# Mutating a nanobody against Csm2

The target was the CRISPR system Cms protein Csm2, from Clostridia.

Target sequence: MPNVNIRALKNEILKEVKTAINPDKDKDGKVFSEVAKKTGHLLKESNVTVTQLRKVFTEVKRLSPEDENYKYKLKLLKAKMAYTSGRFPKLKDFQDIVDEALPIAEQNEKTLERFKDFFEAVVAYHKFFGGRE

Starting nanobody, numbered sequentially along the chain: QVQLVESGGGLVQAGGSLRLSCAASGRTFEILRMAWFRRAPGKEREFVAAIRWFLGNTYYTDSVKGRFTISRDHAKNTVSLQMNSLRPEDTAVYYCAAGAVPGPGAELFGSWGQGTRVTVSA

Folding the sequences together gives this model.
Amino acid sequence: MPNVNIRALKNEILKEVKTAINPDKDKDGKVFSEVAKKTGHLLKESNVTVTQLRKVFTEVKRLSPEDENYKYKLKLLKAKMAYTSGRFPKLKDFQDIVDEALPIAEQNEKTLERFKDFFEAVVAYHKFFGGRE
Amino acid sequence: QVQLVESGGGLVQAGGSLRLSCAASGRTFEILRMAWFRRAPGKEREFVAAIRWFLGNTYYTDSVKGRFTISRDHAKNTVSLQMNSLRPEDTAVYYCAAGAVPGPGAELFGSWGQGTRVTVSA
């Protein structure tokens, strides 16, 4: 099988992920869907498992615009991503992608909800490409 | 294509309980949201409850908060709606829906079940 060029795929994702998280710049979700699909593909080809992704589910789930502390919880998520990548180096590219999205995710309710949607879509596409448990 | 099959509808006395279930099959990897909508006689279809498939966050219309609970079971690819303290105004055909595009509106749910009838007698 030809290898997917993971570096090139990551660079494509990083170029557009800020737009994907911003509903005002991507009203119909076309960029969001393409970037989430590419990210799921990258994670599958990087041999990331669903179990490894689940290690941050609780932190992402708890993000809510009604929580007066949600920006602080985004900083905790950033720390959790770094910790998890330290334990599972296969997650480094995902950490970099999430780090690029976080400044947009914290801006308002719409971007925060789109960030949560992004995480879910990435998990769904990871399974679509045959990602393991 | 995601196929959705509802079950659990029926006739129940006011104050009673009923549990609806919806099984998803087909391209289930595309599901981001599962939801229940309902249509009462002579009325437009209305949103009842939704759940984020992977994260598990739940959303409810005001008239059902505290009475209805949506849940999902990843192993069975099902979503359920536990309906407690039922009222005659809850009488409707209940529809299961699945969405692959993020957002809260009914137009973003691309797959729908055939519906299951719930009748709440006074």
């Amino acid at each position: 099988m030809p290898n997917v060029n993971i570096r090139a795929l990551k660079n494509e994702i990083l170029k557009e992920v800020k737009t994907a998280i911003n509903p005002d710049k991507d009203k119909d979700g076309k960029v969001f869907s393409e970037v989430a699909k590419k990210t799921g593909h990258l994670l599958k080809e990087s041999n990331v498992t669903v179990t490894q992704l689940r290690k941050v589910f609780t932190e992402v789930k708890r993000l809510s615009p009604e929580d007066e502390n949600y920006k602080y919880k985004l900083k905790l998520l950033k720390a959790k991503m770094a910790y998890t990548s330290g334990r599972f180096p296969k997650l480094k590219d995902f950490q970099d992608i999430v780090d690029e999205a976080l400044p947009i995710a914290e801006q308002n309710e719409k971007t925060l909800e789109r960030f949560k949607d992004f995480f879910e879509a990435v998990v769904a596409y990871h399974k679509f490409f045959g990602g393991r448990e | 294509q995601v196929q959705l099959v509802e079950s659990g509808g029926g006739l129940v006395q006011a104050g009673g309980s009923l549990r609806l279930s919806c099984a998803a099959s087909g391209r289930t990897f595309e599901i981001l949201r599962m939801a229940w909508f309902r249509r009462a006689p002579g009325k437009e279809r209305e949103f009842v409850a939704a759940i984020r498939w992977f994260l598990g966050n739940t959303y409810y219309t005001d008239s059902v908060k505290g009475r209805f609970t949506i849940s999902r079971d990843h192993a069975k690819n099902t979503v359920s709606l536990q309906m407690n303290s039922l009222r005659p105004e809850d009488t409707a055909v209940y529809y299961c829906a699945a969405g692959a595009v993020p957002g809260p509106g009914a137009e973003l749910f691309g797959s729908w079940g055939q519906g299951t009838r719930v009748t709440v007698s006074a």

All structures and outcomes below were computed predictions, and none was tested by experiment.

Mutant 1. P102F replaced a proline in the binder's CDR3 with an aromatic residue. The starting design, the first incumbent, had no reliable pose, so Pro102 had no assignable contacts. The mutant was expected to roughly equal the incumbent in binding and was not kept. Its placement was also uncertain.

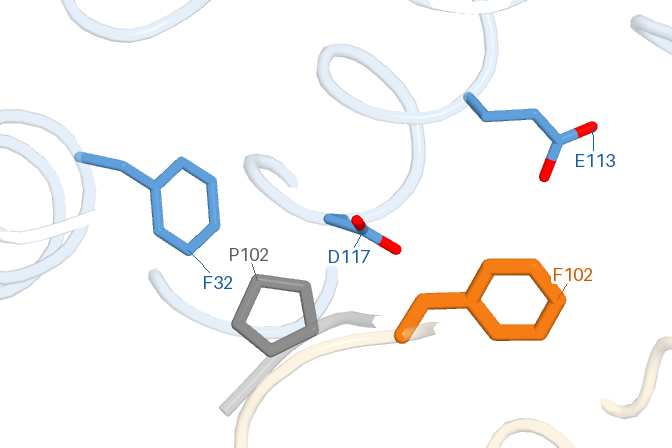
P102F with target Phe32, Glu113 and Asp117, showing the old side chain in gray, the new one in orange and target residues in blue. Dashes in these pictures mark polar contacts in a single prediction; the text goes by what most predictions agree on, which may be fewer bonds.

Mutant 2. L55R put a positive charge in place of CDR2's Leu55, whose partners were unknown. Predicted binding dropped. No dependable pose emerged, though the result suggested that leucine's hydrophobicity or shape mattered.

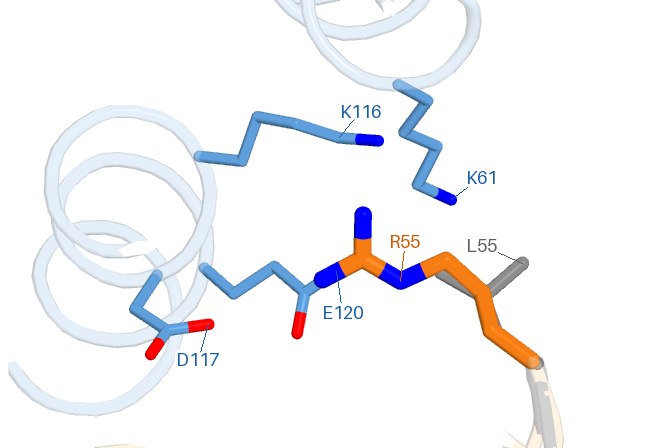
L55R with target Lys61, Lys116, Asp117 and Glu120, the old binder overlaid on the new pose.

Mutant 3. R33I exchanged CDR1's Arg33, also without defined contacts, for a branched hydrocarbon. Predicted affinity went down. The complex stayed unresolved, so the loss of a useful charge was only a possible cause.

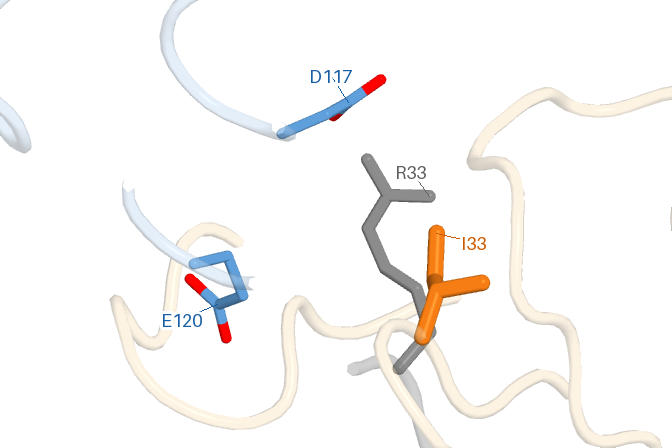
R33I with target Asp117 and Glu120.

Mutant 4. F29V shrank CDR1's Phe29, which had no established partner. The mutant was expected to bind about as well as the incumbent and was set aside. Val29 lay against target Phe128, and an aromatic ring seemed dispensable at this binder position.

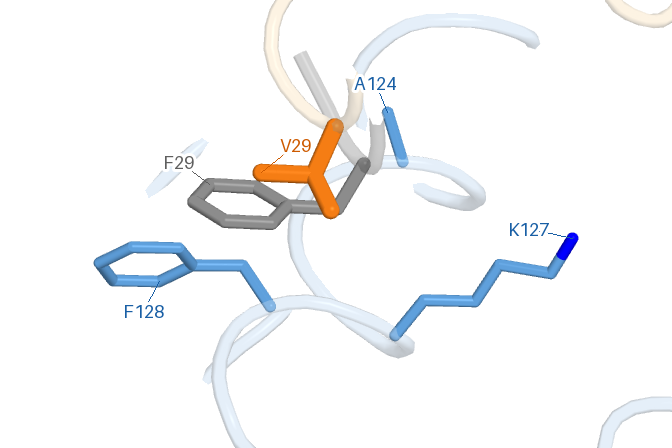
F29V with target Ala124, Lys127 and Phe128.

Mutant 5. L55Y gave the binder a phenol ring in place of Leu55, still unlocated on the target. Modelled binding fell. Tyrosine may have been too bulky or too polar, but there was no trustworthy pose to check.

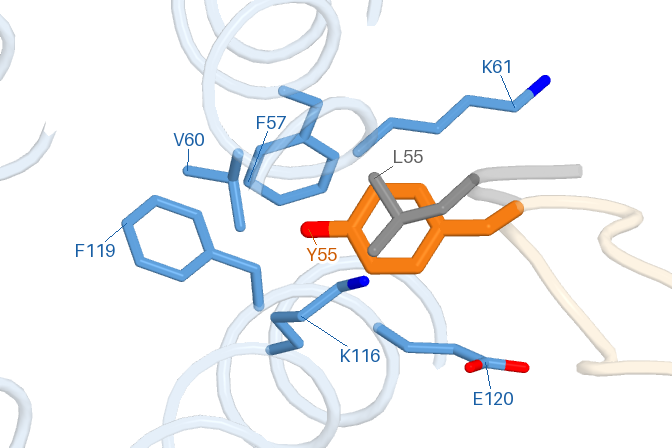
L55Y with target Phe57, Val60, Lys61, Lys116, Phe119 and Glu120.

Mutant 6. L55Q replaced the same leucine with a neutral amide of similar size. Computed affinity went down, again without a settled pose. With arginine and tyrosine also behind leucine, the position appeared to prefer an aliphatic side chain.

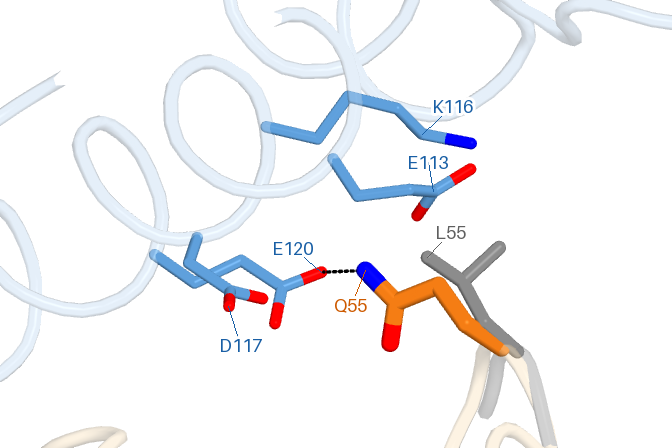
L55Q with target Glu113, Lys116, Asp117 and Glu120, the old binder overlaid on the new pose.

Mutant 7. N57T swapped CDR2's Asn57, whose contacts were undetermined, for a branched alcohol. The mutant was expected to fall short of the incumbent in binding. No reliable contacts were available to explain why.

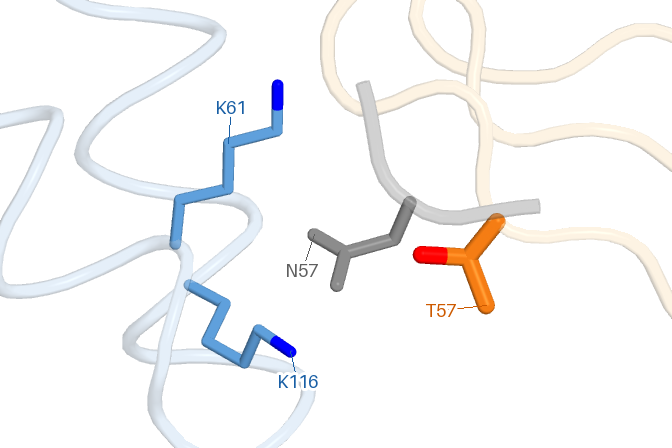
N57T with target Lys61 and Lys116.

Mutant 8. N57S placed a smaller, unbranched alcohol at the same binder position. Predicted binding dropped. The pose remained uncertain, but a short hydroxyl side chain seemed a poor substitute for the amide.

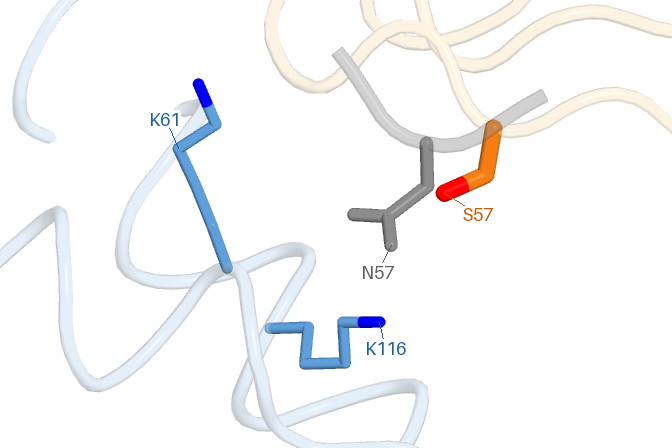
N57S with target Lys61 and Lys116.

Mutant 9. N57G removed that side chain altogether. Predicted affinity declined. Although this mutant could not be placed either, all three replacements were consistent with a need for asparagine's reach and hydrogen bonding.

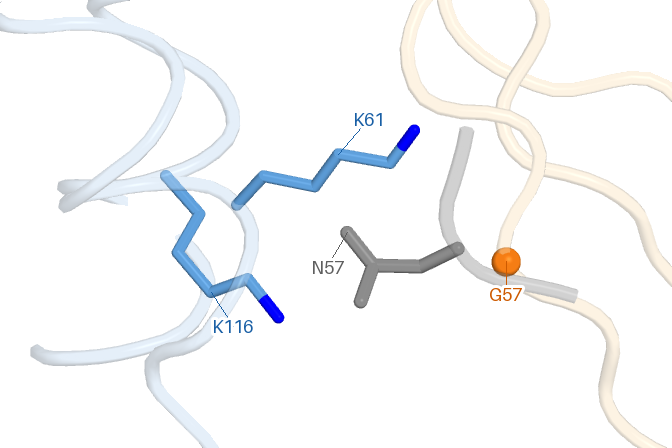
N57G with target Lys61 and Lys116.

Mutant 10. R52H replaced CDR2's Arg52, which had no known partners, with a shorter, mostly neutral residue. The mutant was expected to bind less well than the incumbent. Lost charge or length may have been responsible, though no firm pose supported either.

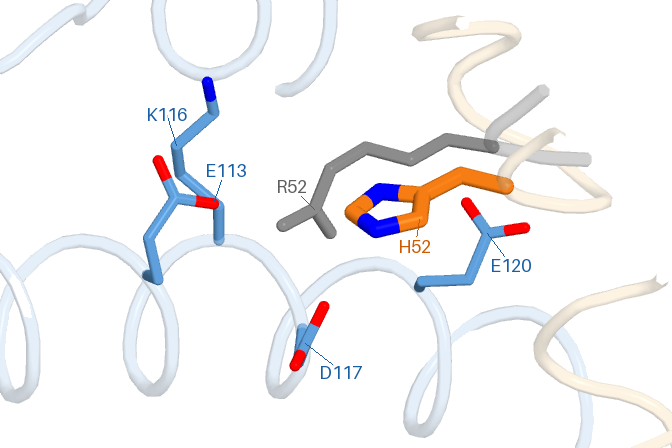
R52H with target Glu113, Lys116, Asp117 and Glu120.

Mutant 11. R27W put a large indole in place of CDR1's Arg27, likewise without assigned contacts. Modelled binding stayed about level, and the starting design remained the incumbent. The pose was still undefined, and tolerance of so different a residue suggested a minor role for the position.

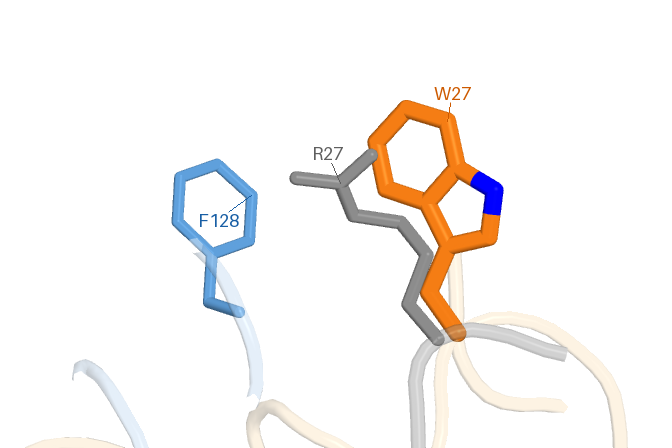
R27W with target Phe128.

Mutant 12. E107L turned CDR3's acidic Glu107, whose surroundings were uncertain, into a hydrophobic residue. Predicted affinity went up, and the mutant became the incumbent. The binder could now be placed, but Leu107 made no consistent target contact, so direct packing did not explain the gain. Removing a negative charge may have eased the approach to acidic target residues.

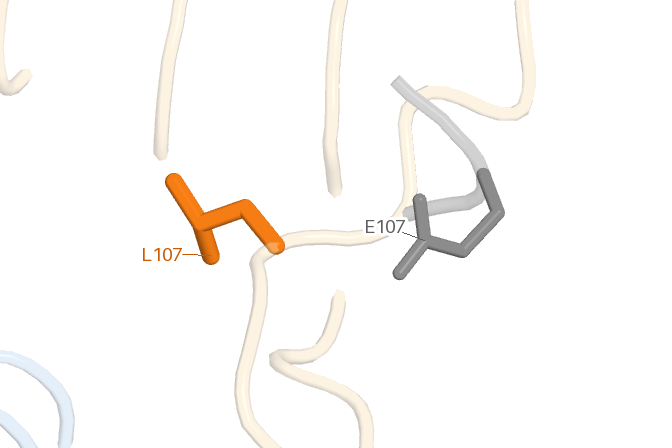
E107L, the old binder overlaid on the new pose, with no target residue close enough to draw.

Mutant 13. F54L, made on the E107L background, trimmed CDR2's Phe54, which had rested on target Glu120, Val123 and Ala124 and hydrogen-bonded to Glu120 through its backbone. The mutant was expected to surpass the incumbent in binding and replaced it. Leu54 kept the packing with Glu120 and Val123 and reached target Phe57, while the Ala124 contact and the hydrogen bond were no longer seen. The smaller, branched side chain probably fitted better between the target helices.

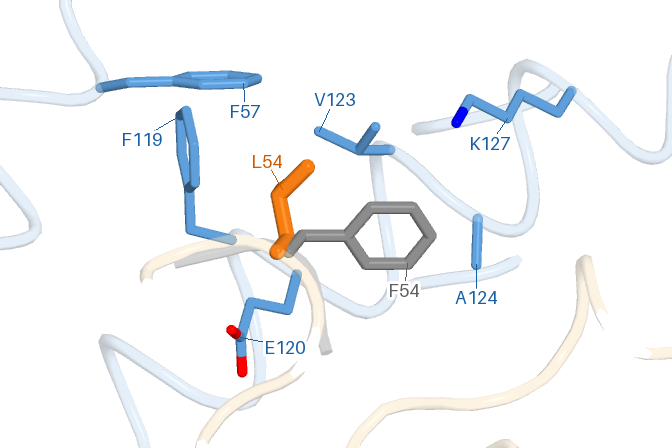
F54L with target Phe57, Phe119, Glu120, Val123, Ala124 and Lys127.

Mutant 14. L55N introduced a short amide at binder Leu55, which in the new incumbent nestled among target Val60, Lys61, Lys116, Phe119 and Glu120, its backbone hydrogen-bonded to Glu120. Predicted binding dropped steeply. The mutant no longer held a reliable pose. The site, lined by nonpolar side chains and probably the carbon stems of charged ones, seemed ill suited to burying a polar group, in keeping with the earlier replacements of Leu55.

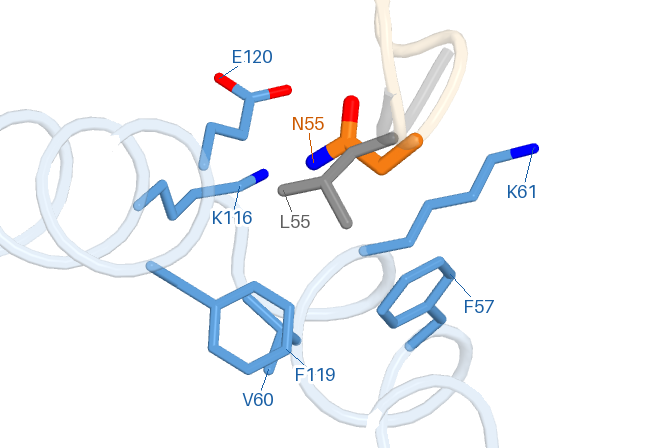
L55N with target Phe57, Val60, Lys61, Lys116, Phe119 and Glu120, the mutant overlaid on the earlier design's pose.

Mutant 15. L32I moved the side-chain branch of CDR1's Leu32, which had sat against target Glu120 and Ala121. Computed affinity went up, and L32I joined F54L+E107L in the incumbent. Ile32 only grazed target Glu120, Ala121 and Ala124, but other contacts changed. Binder Val101 gained target Ala124, binder Pro102 moved from target Phe32 to Phe128, and binder Leu107 met Phe32, while binder Phe29 left Phe128. The benefit probably came indirectly, from better seating of CDR3.

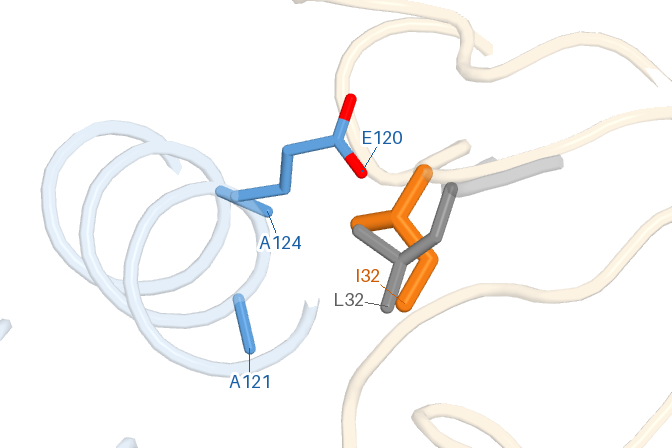
L32I with target Glu120, Ala121 and Ala124.

Mutant 16. P102F was made again, now with binder Pro102 lying against target Phe128. The mutant was expected to fall far short of the incumbent in binding. Phe102 merely brushed target Tyr125, and the pose shifted. Binder Phe29 regained Phe128, but binder Val101 lost target Ala124, and binder Leu107 lost target Phe32 and Arg114. Extra bulk or lost rigidity apparently unseated CDR3, which may have cost little in the starting design because it had no settled fit to lose.

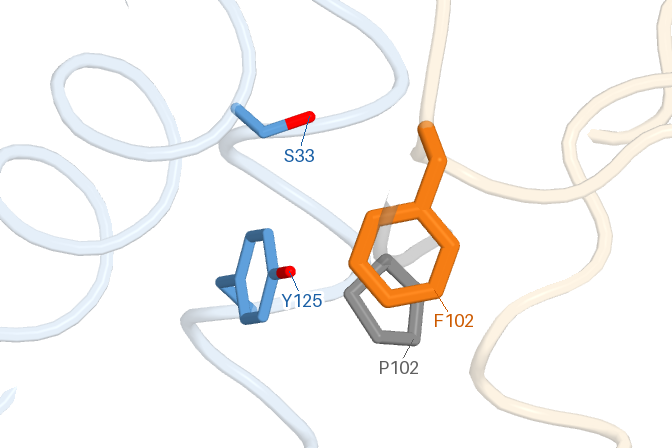
P102F with target Ser33 and Tyr125, the old binder overlaid on the new pose.

Mutant 17. N57G was also repeated, this time with binder Asn57 hydrogen-bonded to target Lys116 and the backbone of target Lys61. Modelled binding fell sharply. Gly57 had no lasting contact with the target. Binder Trp53 gained a backbone hydrogen bond to target Glu120, but binder Arg52 and Leu55 lost their packing against that glutamate, and Arg52 its salt bridge to it. The amide likely anchored CDR2 in a way that glycine, serine and threonine could not.

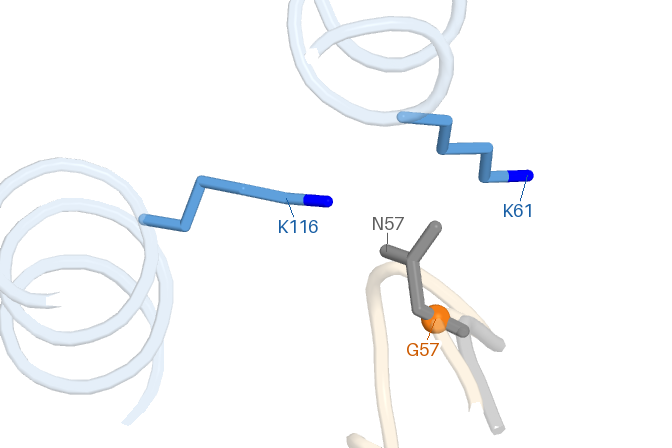
N57G with target Lys61 and Lys116.

Mutant 18. R52K kept the charge of binder Arg52 but replaced its guanidinium with an amine. The arginine had formed salt bridges with target Glu113, Asp117 and Glu120, hydrogen-bonded to the Glu113 backbone, and lain against Glu120 and the like-charged target Lys116. Predicted affinity went down, and the incumbent stood. Lys52 retained the packing and the bridges to Glu113 and Asp117, but lost the Glu120 bridge and the hydrogen bond. New contacts from binder Val101 to target Ala121 and from the binder's Gly103 backbone to target Ser33 did not compensate. Arginine's long reach and broad tip probably spanned the acidic cluster better than lysine or histidine could.

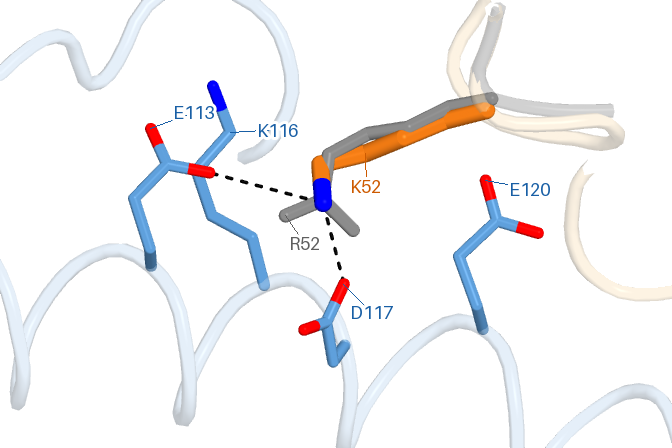
R52K with target Glu113, Lys116, Asp117 and Glu120.

The best design overall was L32I+F54L+E107L, which had a confidently modelled interface and was predicted to bind far better than the start.

Final sequence: QVQLVESGGGLVQAGGSLRLSCAASGRTFEIIRMAWFRRAPGKEREFVAAIRWLLGNTYYTDSVKGRFTISRDHAKNTVSLQMNSLRPEDTAVYYCAAGAVPGPGALLFGSWGQGTRVTVSA

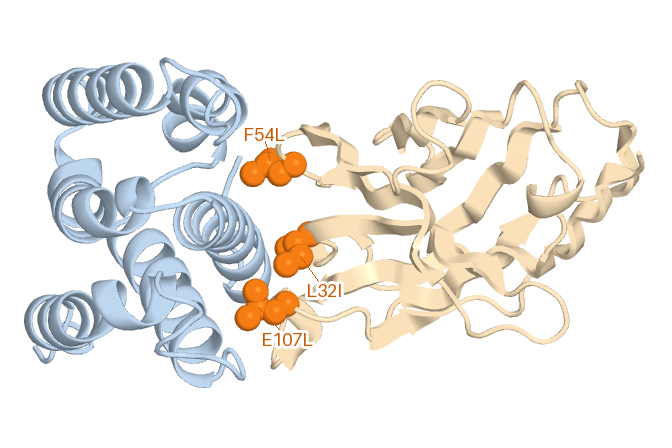
The final complex, with the target in pale blue, the binder in pale orange and the side chains of L32I+F54L+E107L as orange spheres.

Against this mostly helical face of Csm2, the predictions favored a binder that matched an acidic cluster and covered the nonpolar surface beside it. Binder Arg52 spanned target Glu113, Asp117 and Glu120, supported by a salt bridge from binder Arg33 to Asp117 and a hydrogen bond from binder Tyr59 to Glu113. Leucines at binder positions 54 and 55 suited the patch of target Phe57, Val60, Phe119 and Val123, with the amide of binder Asn57 bonded alongside.

In CDR3, the predictions favored modest nonpolar side chains: Val101 on target Ala124 and Tyr125, Pro102 on target Phe128, and Leu107 on target Gly29, Phe32, Arg114 and Asp117, apparently helped by isoleucine at binder position 32. They argued against polar or aromatic replacements for binder Leu55, phenylalanine at 54, shortening Asn57, replacing Arg33 with a hydrophobe, exchanging Arg52 even for lysine, glutamate at 107, and phenylalanine at 102 once CDR3 was seated.